The target is the PTS IIA-like nitrogen-regulatory protein PtsN from Gammaproteobacteria.

Target sequence: MHAFSKILTPARTVCHVPGSSKKRLFETIARIIADDQPQMPYDEVLDNLVAREKLGSTGLGQGIAIPHCRAEHCTAPLGTLISLAQPIPFDAPDERDVDLLFVLLVPPEAHQQHLDILAEIARRLSEAAYCERLRAATDDRGLFDAAVGDTG

Starting minibinder sequence: NNNDDDDDDDDDDDFRRYVRALFRMFRAFIRILYDLYGDEELNDEDVEEVIPELEREFREQVIEFARERRRR

In silico complex, binder last:
């Protein structure tokens, strides 16, 4: 029952990222993923995330966004958790600036078994108390521990 | 005075904002579901199992929130 522990790693959990624009944020996200996943080229990750965001904001509301896409070289669902040092405009539906992002990449031929991971993400990110615990973290380790710890 | 006691509109506005935020999140997760799996031609059984469970979870959160407000 630890969906977040299955798809997050410490290397893909970064606290207090200084984000000044959506573009620079996606560049940072793509770098984090490509450095952690040698089979996933930086340019492909960046281009896929930008292409999806151009179709419409991936902001959820409540200061949260879930950038997401299929990725050709992705072999299993892959989560990346980011908190921002400053909230940024993200064209979210409630017009609230975003300070918390959960980036979800999946293989191009995803299996139905990945649907329970999405349901768990929805459950956790809809819980305001959980999101406030994530926001309270002050470093990468604390953010990772809050995301996967005690979520039993 | 008594008019202030009868003015629960601020609580109703908070409740409506909370419910609206939950349904917005629900719709966003449905969109994510179709973004990631939609062109794979989700069969009716997969959709009929996942979407109703998500809806039920969000509905239960709304109902529990309303019950807590009524007890006051």
């Amino acid at each position: 029952m630890h969906a977040f522990s299955k798809i997050l790693t410490p290397a893909r959990t970064v606290c207090h990222v200084p984000g000044s624009s959506k573009k620079r944020l996606f560049e940072t996200i793509a770098r984090i993923i490509a450095d952690d996943q040698p089979q996933m080229p930086y340019d492909e990750v960046l281009d896929n995330l930008v292409a999806r965001e151009k179709l419409g904001s991936t902001g959820l509301g409540q200061g949260i966004a879930i950038p997401h896409c299929r990725a050709e070289h992705c072999t299993a669902p892959l989560g990346t958790l980011i908190s921002l040092a400053q909230p940024i405009p993200f064209d979210a539906p409630d017009e609230r600036d975003v300070d918390l992002l959960f980036v979800l990449l999946v293989p191009p031929e995803a299996h139905q078994q990945h649907l329970d991971i999405l349901a768990e993400i929805a459950r956790r990110l809809s819980e305001a108390a959980y999101c406030e615990r994530l926001r309270a973290a002050t470093d990468d380790r604390g953010l990772f521990d809050a995301a996967v710890g005690d979520t039993g | 005075n008594n008019n202030d006691d009868d003015d629960d509109d601020d609580d109703d506005d908070d409740f409506r904002r909370y419910v609206r935020a939950l349904f917005r999140m629900f719709r966003a997760f449905i969109r994510i579901l179709y973004d990631l799996y939609g062109d794979e031609e989700l069969n009716d059984e997969d959709v009929e199992e996942v979407i109703p469970e998500l809806e039920r979870e969000f509905r239960e959160q709304v109902i529990e929130f309303a019950r807590e407000r009524r007890r006051r």

All structures and binding effects here, however plausible, are computed predictions rather than measurements.

## Trial 1

R24->N edits the binder's first helix, where the arginine lies against target loop residues P93 and D94. Relative to the starting design, our first incumbent, it seems to leave predicted complex formation unaffected. The variant cannot be placed reliably, so its contacts are unknown. The incumbent stays.

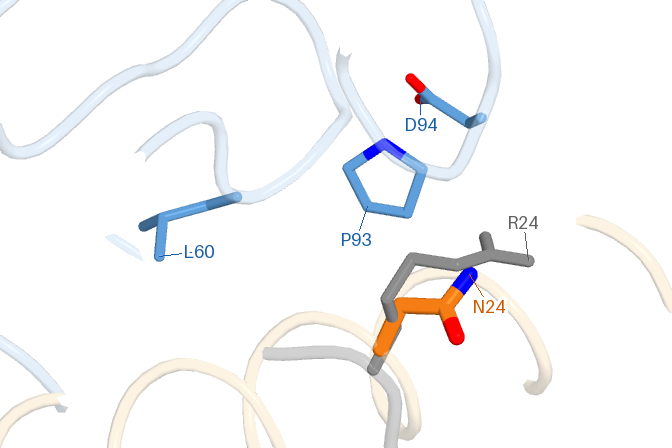
R24->N near target L60, P93 and D94, with the old side chain gray, the new one orange and target residues blue. The close-ups each come from a single predicted structure, whose polar contacts are dashed; the text counts only contacts that most of the models share.

## Trial 2

A21->T enlarges a first-helix residue touching target Q62. The edit is likely neutral for modelled binding and is not kept. Threonine retains that contact, and binder E53 now meets target A119, to no evident benefit.

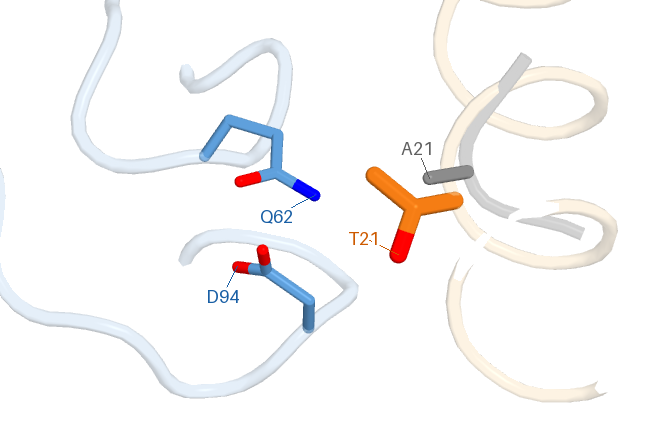
A21->T with target Q62 and D94.

## Trial 3

E40->R reverses a charge in the binder's loop, where the glutamate only grazes target R70. The predicted effect on binding is neutral, and E40 stays. With the variant's pose uncertain, we cannot tell how the two arginines sit.

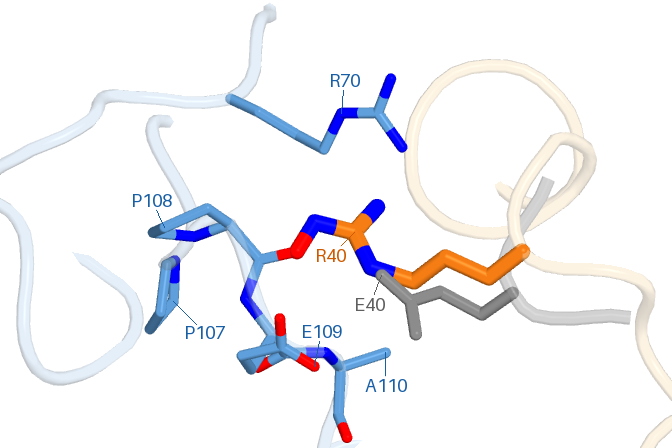
E40->R with target R70 and P107 through A110.

## Trial 4

I32->L alters a first-helix residue nestled against target I66, H68 and L118. Predicted binding is weaker, and the edit is dropped. No dependable pose emerges, but since the two side chains are isomers, shape probably matters here.

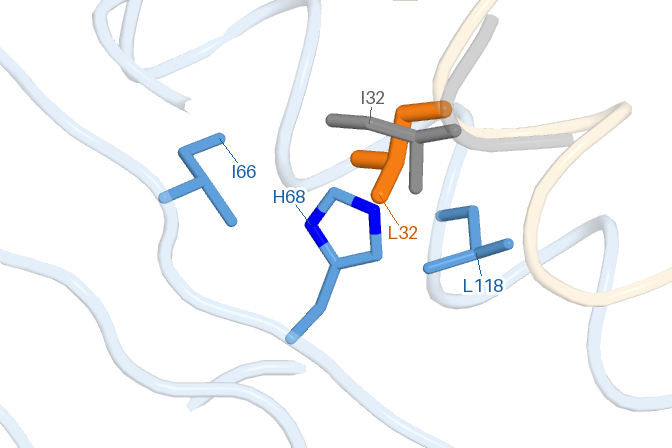
I32->L with target I66, H68 and L118.

## Trial 5

E60->Q/Q61->R edits the binder's second helix, where E60 has no lasting target contact and Q61 brushes target S126. The pair seems to favor predicted complex formation and becomes the incumbent.

Q60 remains uninvolved. R61 hydrogen-bonds to target S126 and the backbone of target R123, and forms a salt bridge with target E127. These bonds plausibly outweigh the nearby positive charge of R123, although neither edit is tested alone.

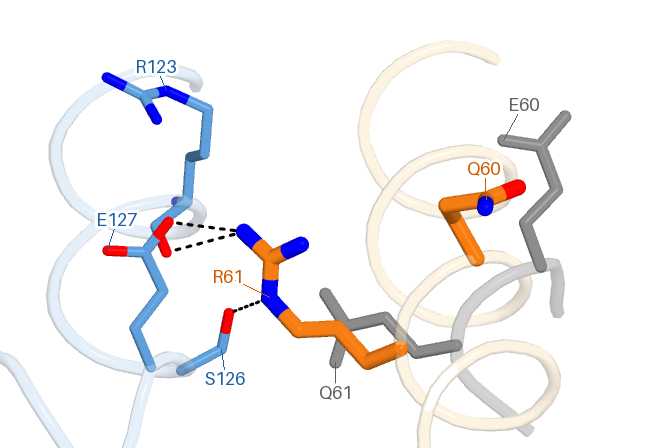
E60->Q/Q61->R with target R123, S126 and E127.

## Trial 6

F29->W/L36->I changes two first-helix residues. F29 sits among target L60, I66, L118, I121 and A122. L36 contacts target H68, C69, L104 and V106, with a backbone hydrogen bond to target R70.

The pair is likely very detrimental to modelled binding and is discarded. The variant has no trustworthy pose. Tryptophan adds bulk and isoleucine branches closer to the backbone, but this trial cannot separate their effects.

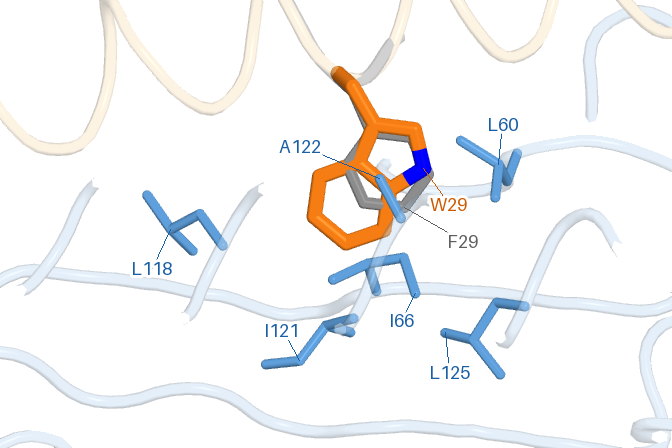
F29->W with target L60, I66, L118, I121, A122 and L125.

## Trial 7

L22->Y/F29->M replaces a first-helix leucine that skims target S126, along with the phenylalanine in the target's hydrophobic patch. The predicted effect on binding is negative, so the incumbent stands. The pose is unresolved. Flexible methionine may fill the patch less well than a ring, though the tyrosine could also be responsible.

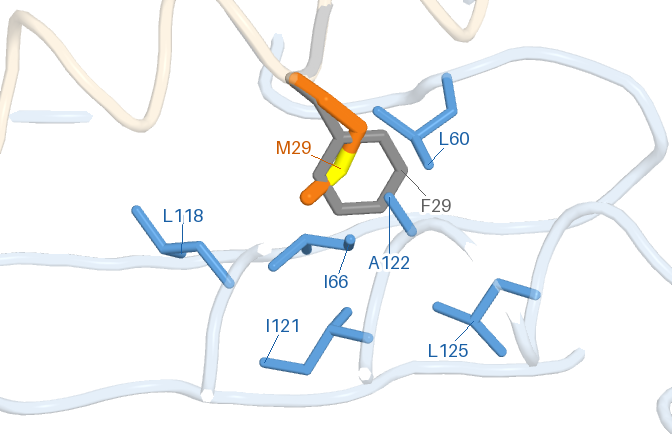
F29->M with target L60, I66, L118, I121, A122 and L125.

## Trial 8

E40->N/F58->L edits the binder's loop and second helix. In this incumbent, E40 forms a salt bridge with target R70, and F58 rests on target A122 and S126. Binding is computed to be weaker, and neither edit is kept.

Neither new residue holds a steady contact. Binder F29 also loses target L118, and binder L54 loses target A119. The shorter side chains may loosen the fit, but the blame cannot be divided.

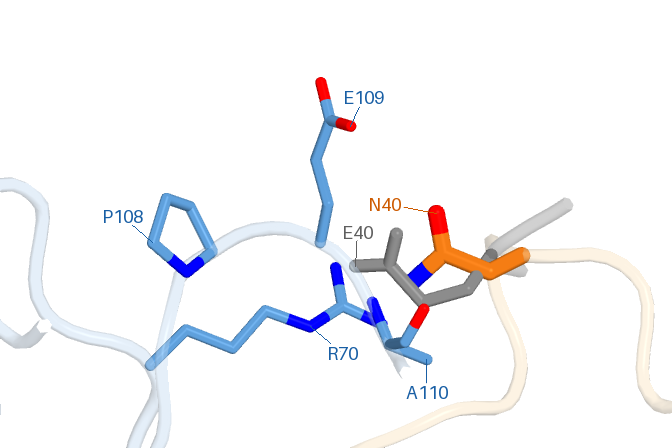
E40->N with target R70, P108, E109 and A110.

## Trial 9

L42->M changes a binder loop residue beside target A110 and H111. It seems to leave predicted complex formation unchanged, so L42 remains. Methionine keeps both contacts and reaches target L115, suggesting that either hydrophobic side chain serves.

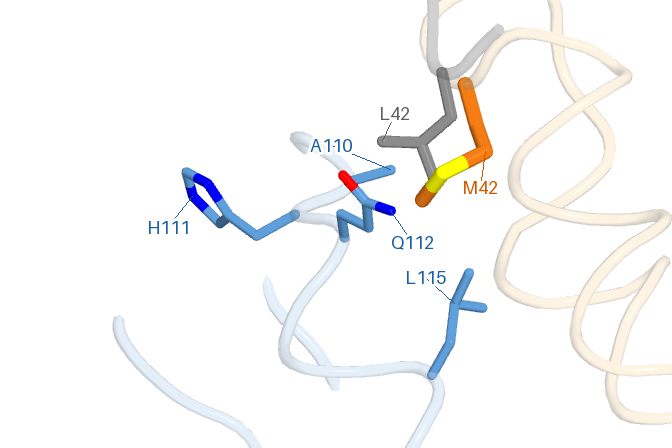
L42->M with target A110, H111, Q112 and L115.

## Trial 10

E40->T/E41->N removes two acids from the binder's loop: E40, paired with target R70, and E41, which has no stable partner. The pair is likely highly beneficial for modelled binding and becomes the incumbent.

T40 lies against target R70 and A110. N41 touches target E109 and A110 and hydrogen-bonds to the latter's backbone. The salt bridge is therefore dispensable. Compact, neutral side chains may settle more easily beside acidic E109, though the credit belongs to the pair.

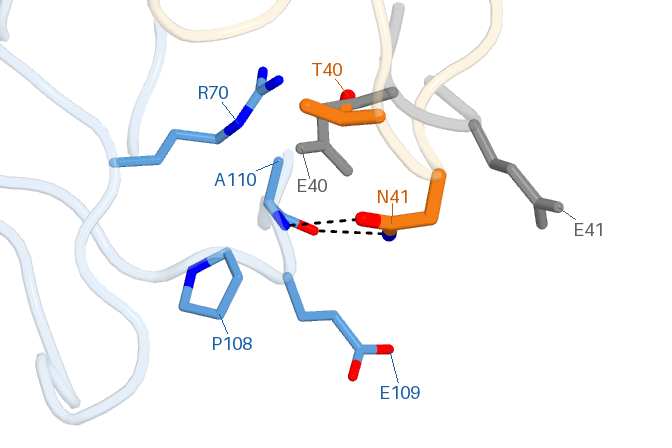
E40->T/E41->N with target R70, P108, E109 and A110.

## Trial 11

E57->I replaces a second-helix glutamate touching target R123. The predicted effect on binding is positive, and the edit is carried forward.

Isoleucine covers target A119, A122 and R123, and binder Y37 picks up target H114. Meanwhile, binder L54 loses A119 and binder R61 loses its salt bridge. Two alanines and an arginine's aliphatic stem offer a nonpolar surface, and burying it probably repays those losses.

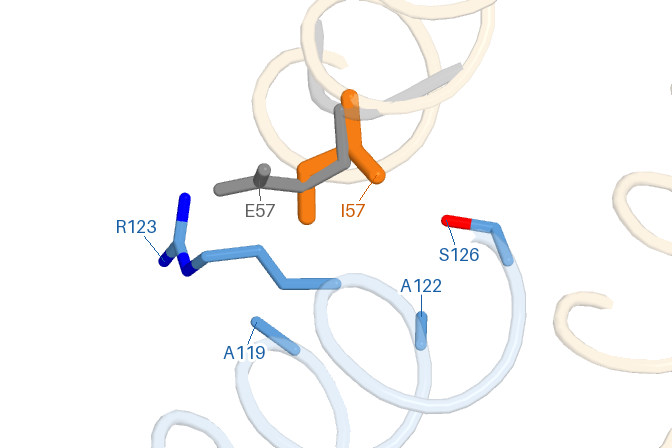
E57->I with target A119, A122, R123 and S126.

## Trial 12

N41->S shortens the binder loop residue that contacts target E109 and hydrogen-bonds to target A110. Predicted binding is about the same, and N41 stays. Serine makes only glancing contact with A110. The earlier gain may thus owe more to T40, or to removing negative charge, than to asparagine's hydrogen bond.

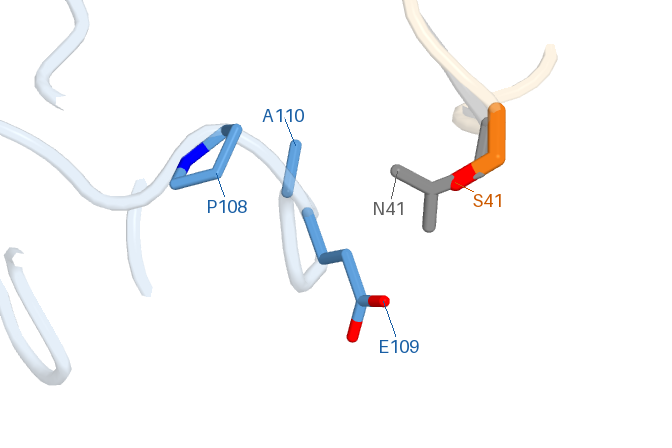
N41->S with target P108, E109 and A110.

## Trial 13

M25->S shrinks a first-helix residue spanning target Q62 and S126. It seems to strongly disfavor predicted complex formation and is rejected. Serine has no persistent contact, and binder G38 loses a backbone hydrogen bond to target R70. Methionine's long, nonpolar side chain probably fills space that serine leaves empty.

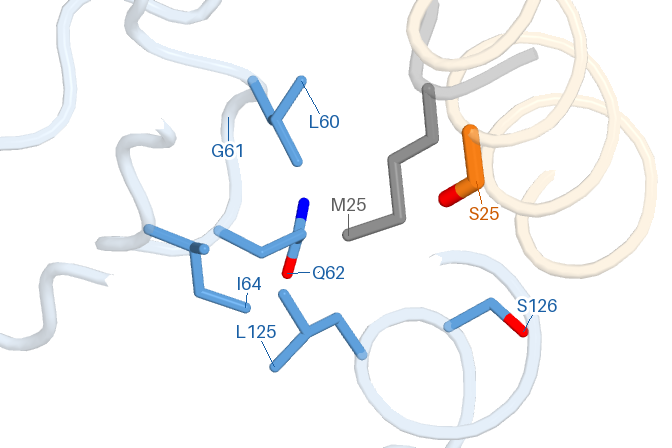
M25->S with target L60, G61, Q62, I64, L125 and S126.

## Trial 14

F29->W, now alone, enlarges the binder's ring among target L60, I66, L118, I121 and A122. It is likely neutral for modelled binding, and F29 is retained.

Tryptophan keeps all these partners and adds target L125. Its neighbors adjust: binder M25 trades target Q62 and S126 for L60, while L118 loses binder I32 and gains binder Y37. The patch apparently accepts either ring. This points to L36->I as the problem in trial 6, although the incumbent has since changed.

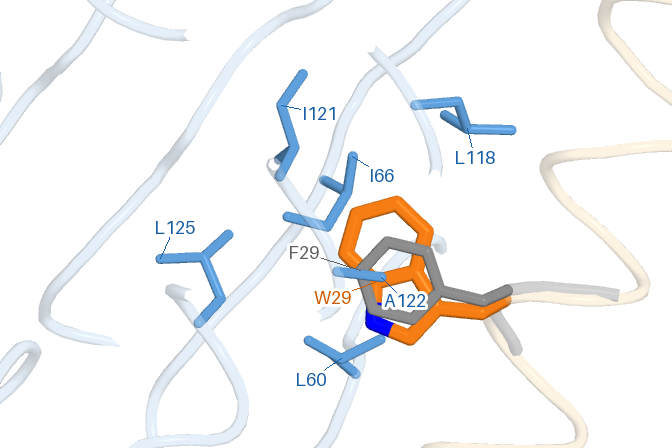
F29->W with target L60, I66, L118, I121, A122 and L125.

## Trial 15

R61->W replaces the second-helix arginine that touches target E127 and hydrogen-bonds to target S126 and the R123 backbone. The predicted effect on binding is strongly negative, so R61 stays. No reliable pose is found, but a rigid, bulky ring probably cannot reproduce arginine's reach and multiple hydrogen bonds.

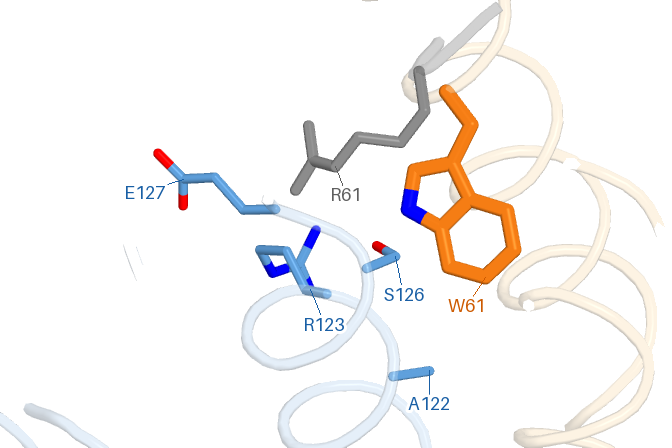
R61->W, laid onto the earlier design's pose, with target A122, R123, S126 and E127.

## Trial 16

L22->M/V50->A edits both binder helices. L22 lightly touches target S126, and V50 leans on target L115. Predicted binding is stronger, and the pair is kept.

Neither new residue holds a steady target contact, so the contacts do not explain the gain. Both side chains favor helices, alanine much more than valine, which might help the binder's own fold.

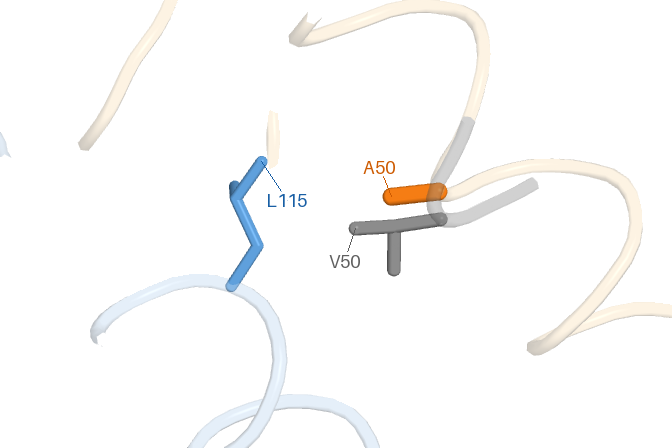
V50->A with target L115.

## What the target wants

The best design carries L22->M/E40->T/E41->N/V50->A/E57->I/E60->Q/Q61->R and is predicted to bind far better than the start, with a confidently modelled interface.

Final sequence: NNNDDDDDDDDDDDFRRYVRAMFRMFRAFIRILYDLYGDTNLNDEDVEEAIPELERIFRQRVIEFARERRRR

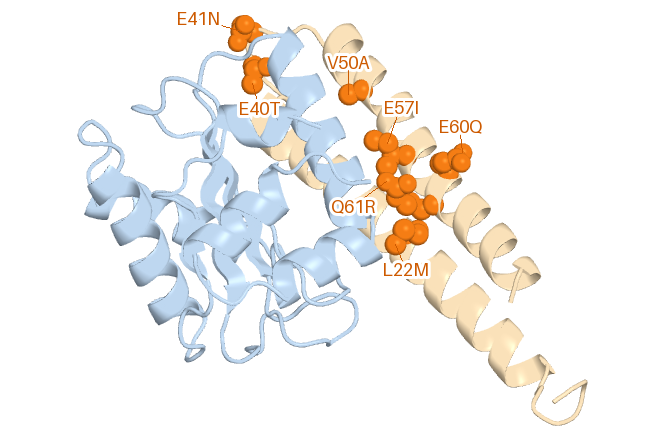
The final complex, with the target pale blue, the binder pale orange and side chains that differ from the start as orange spheres.

The predictions favor a well-fitted hydrophobic face on the binder's first helix: a long side chain at 25, an aromatic ring at 29 against target L60, I66 and L118, isoleucine at 32, and probably leucine at 36. Binder D35, paired with target R52 and H68, and binder Y37, against target H114 and L115, also contribute contacts but are untested.

In the binder's loop, the predictions favor compact, uncharged residues at 40 and 41 beside target A110, with leucine or methionine at 42. On the second helix they favor isoleucine at 57 over target A119 and A122, probably phenylalanine at 58, and arginine at 61 for target R123, S126 and E127.

They argue against serine at 25, leucine at 32, tryptophan at 61 and probably isoleucine at 36. Extra contacts alone, as at binder positions 29 and 42, need not improve predicted binding.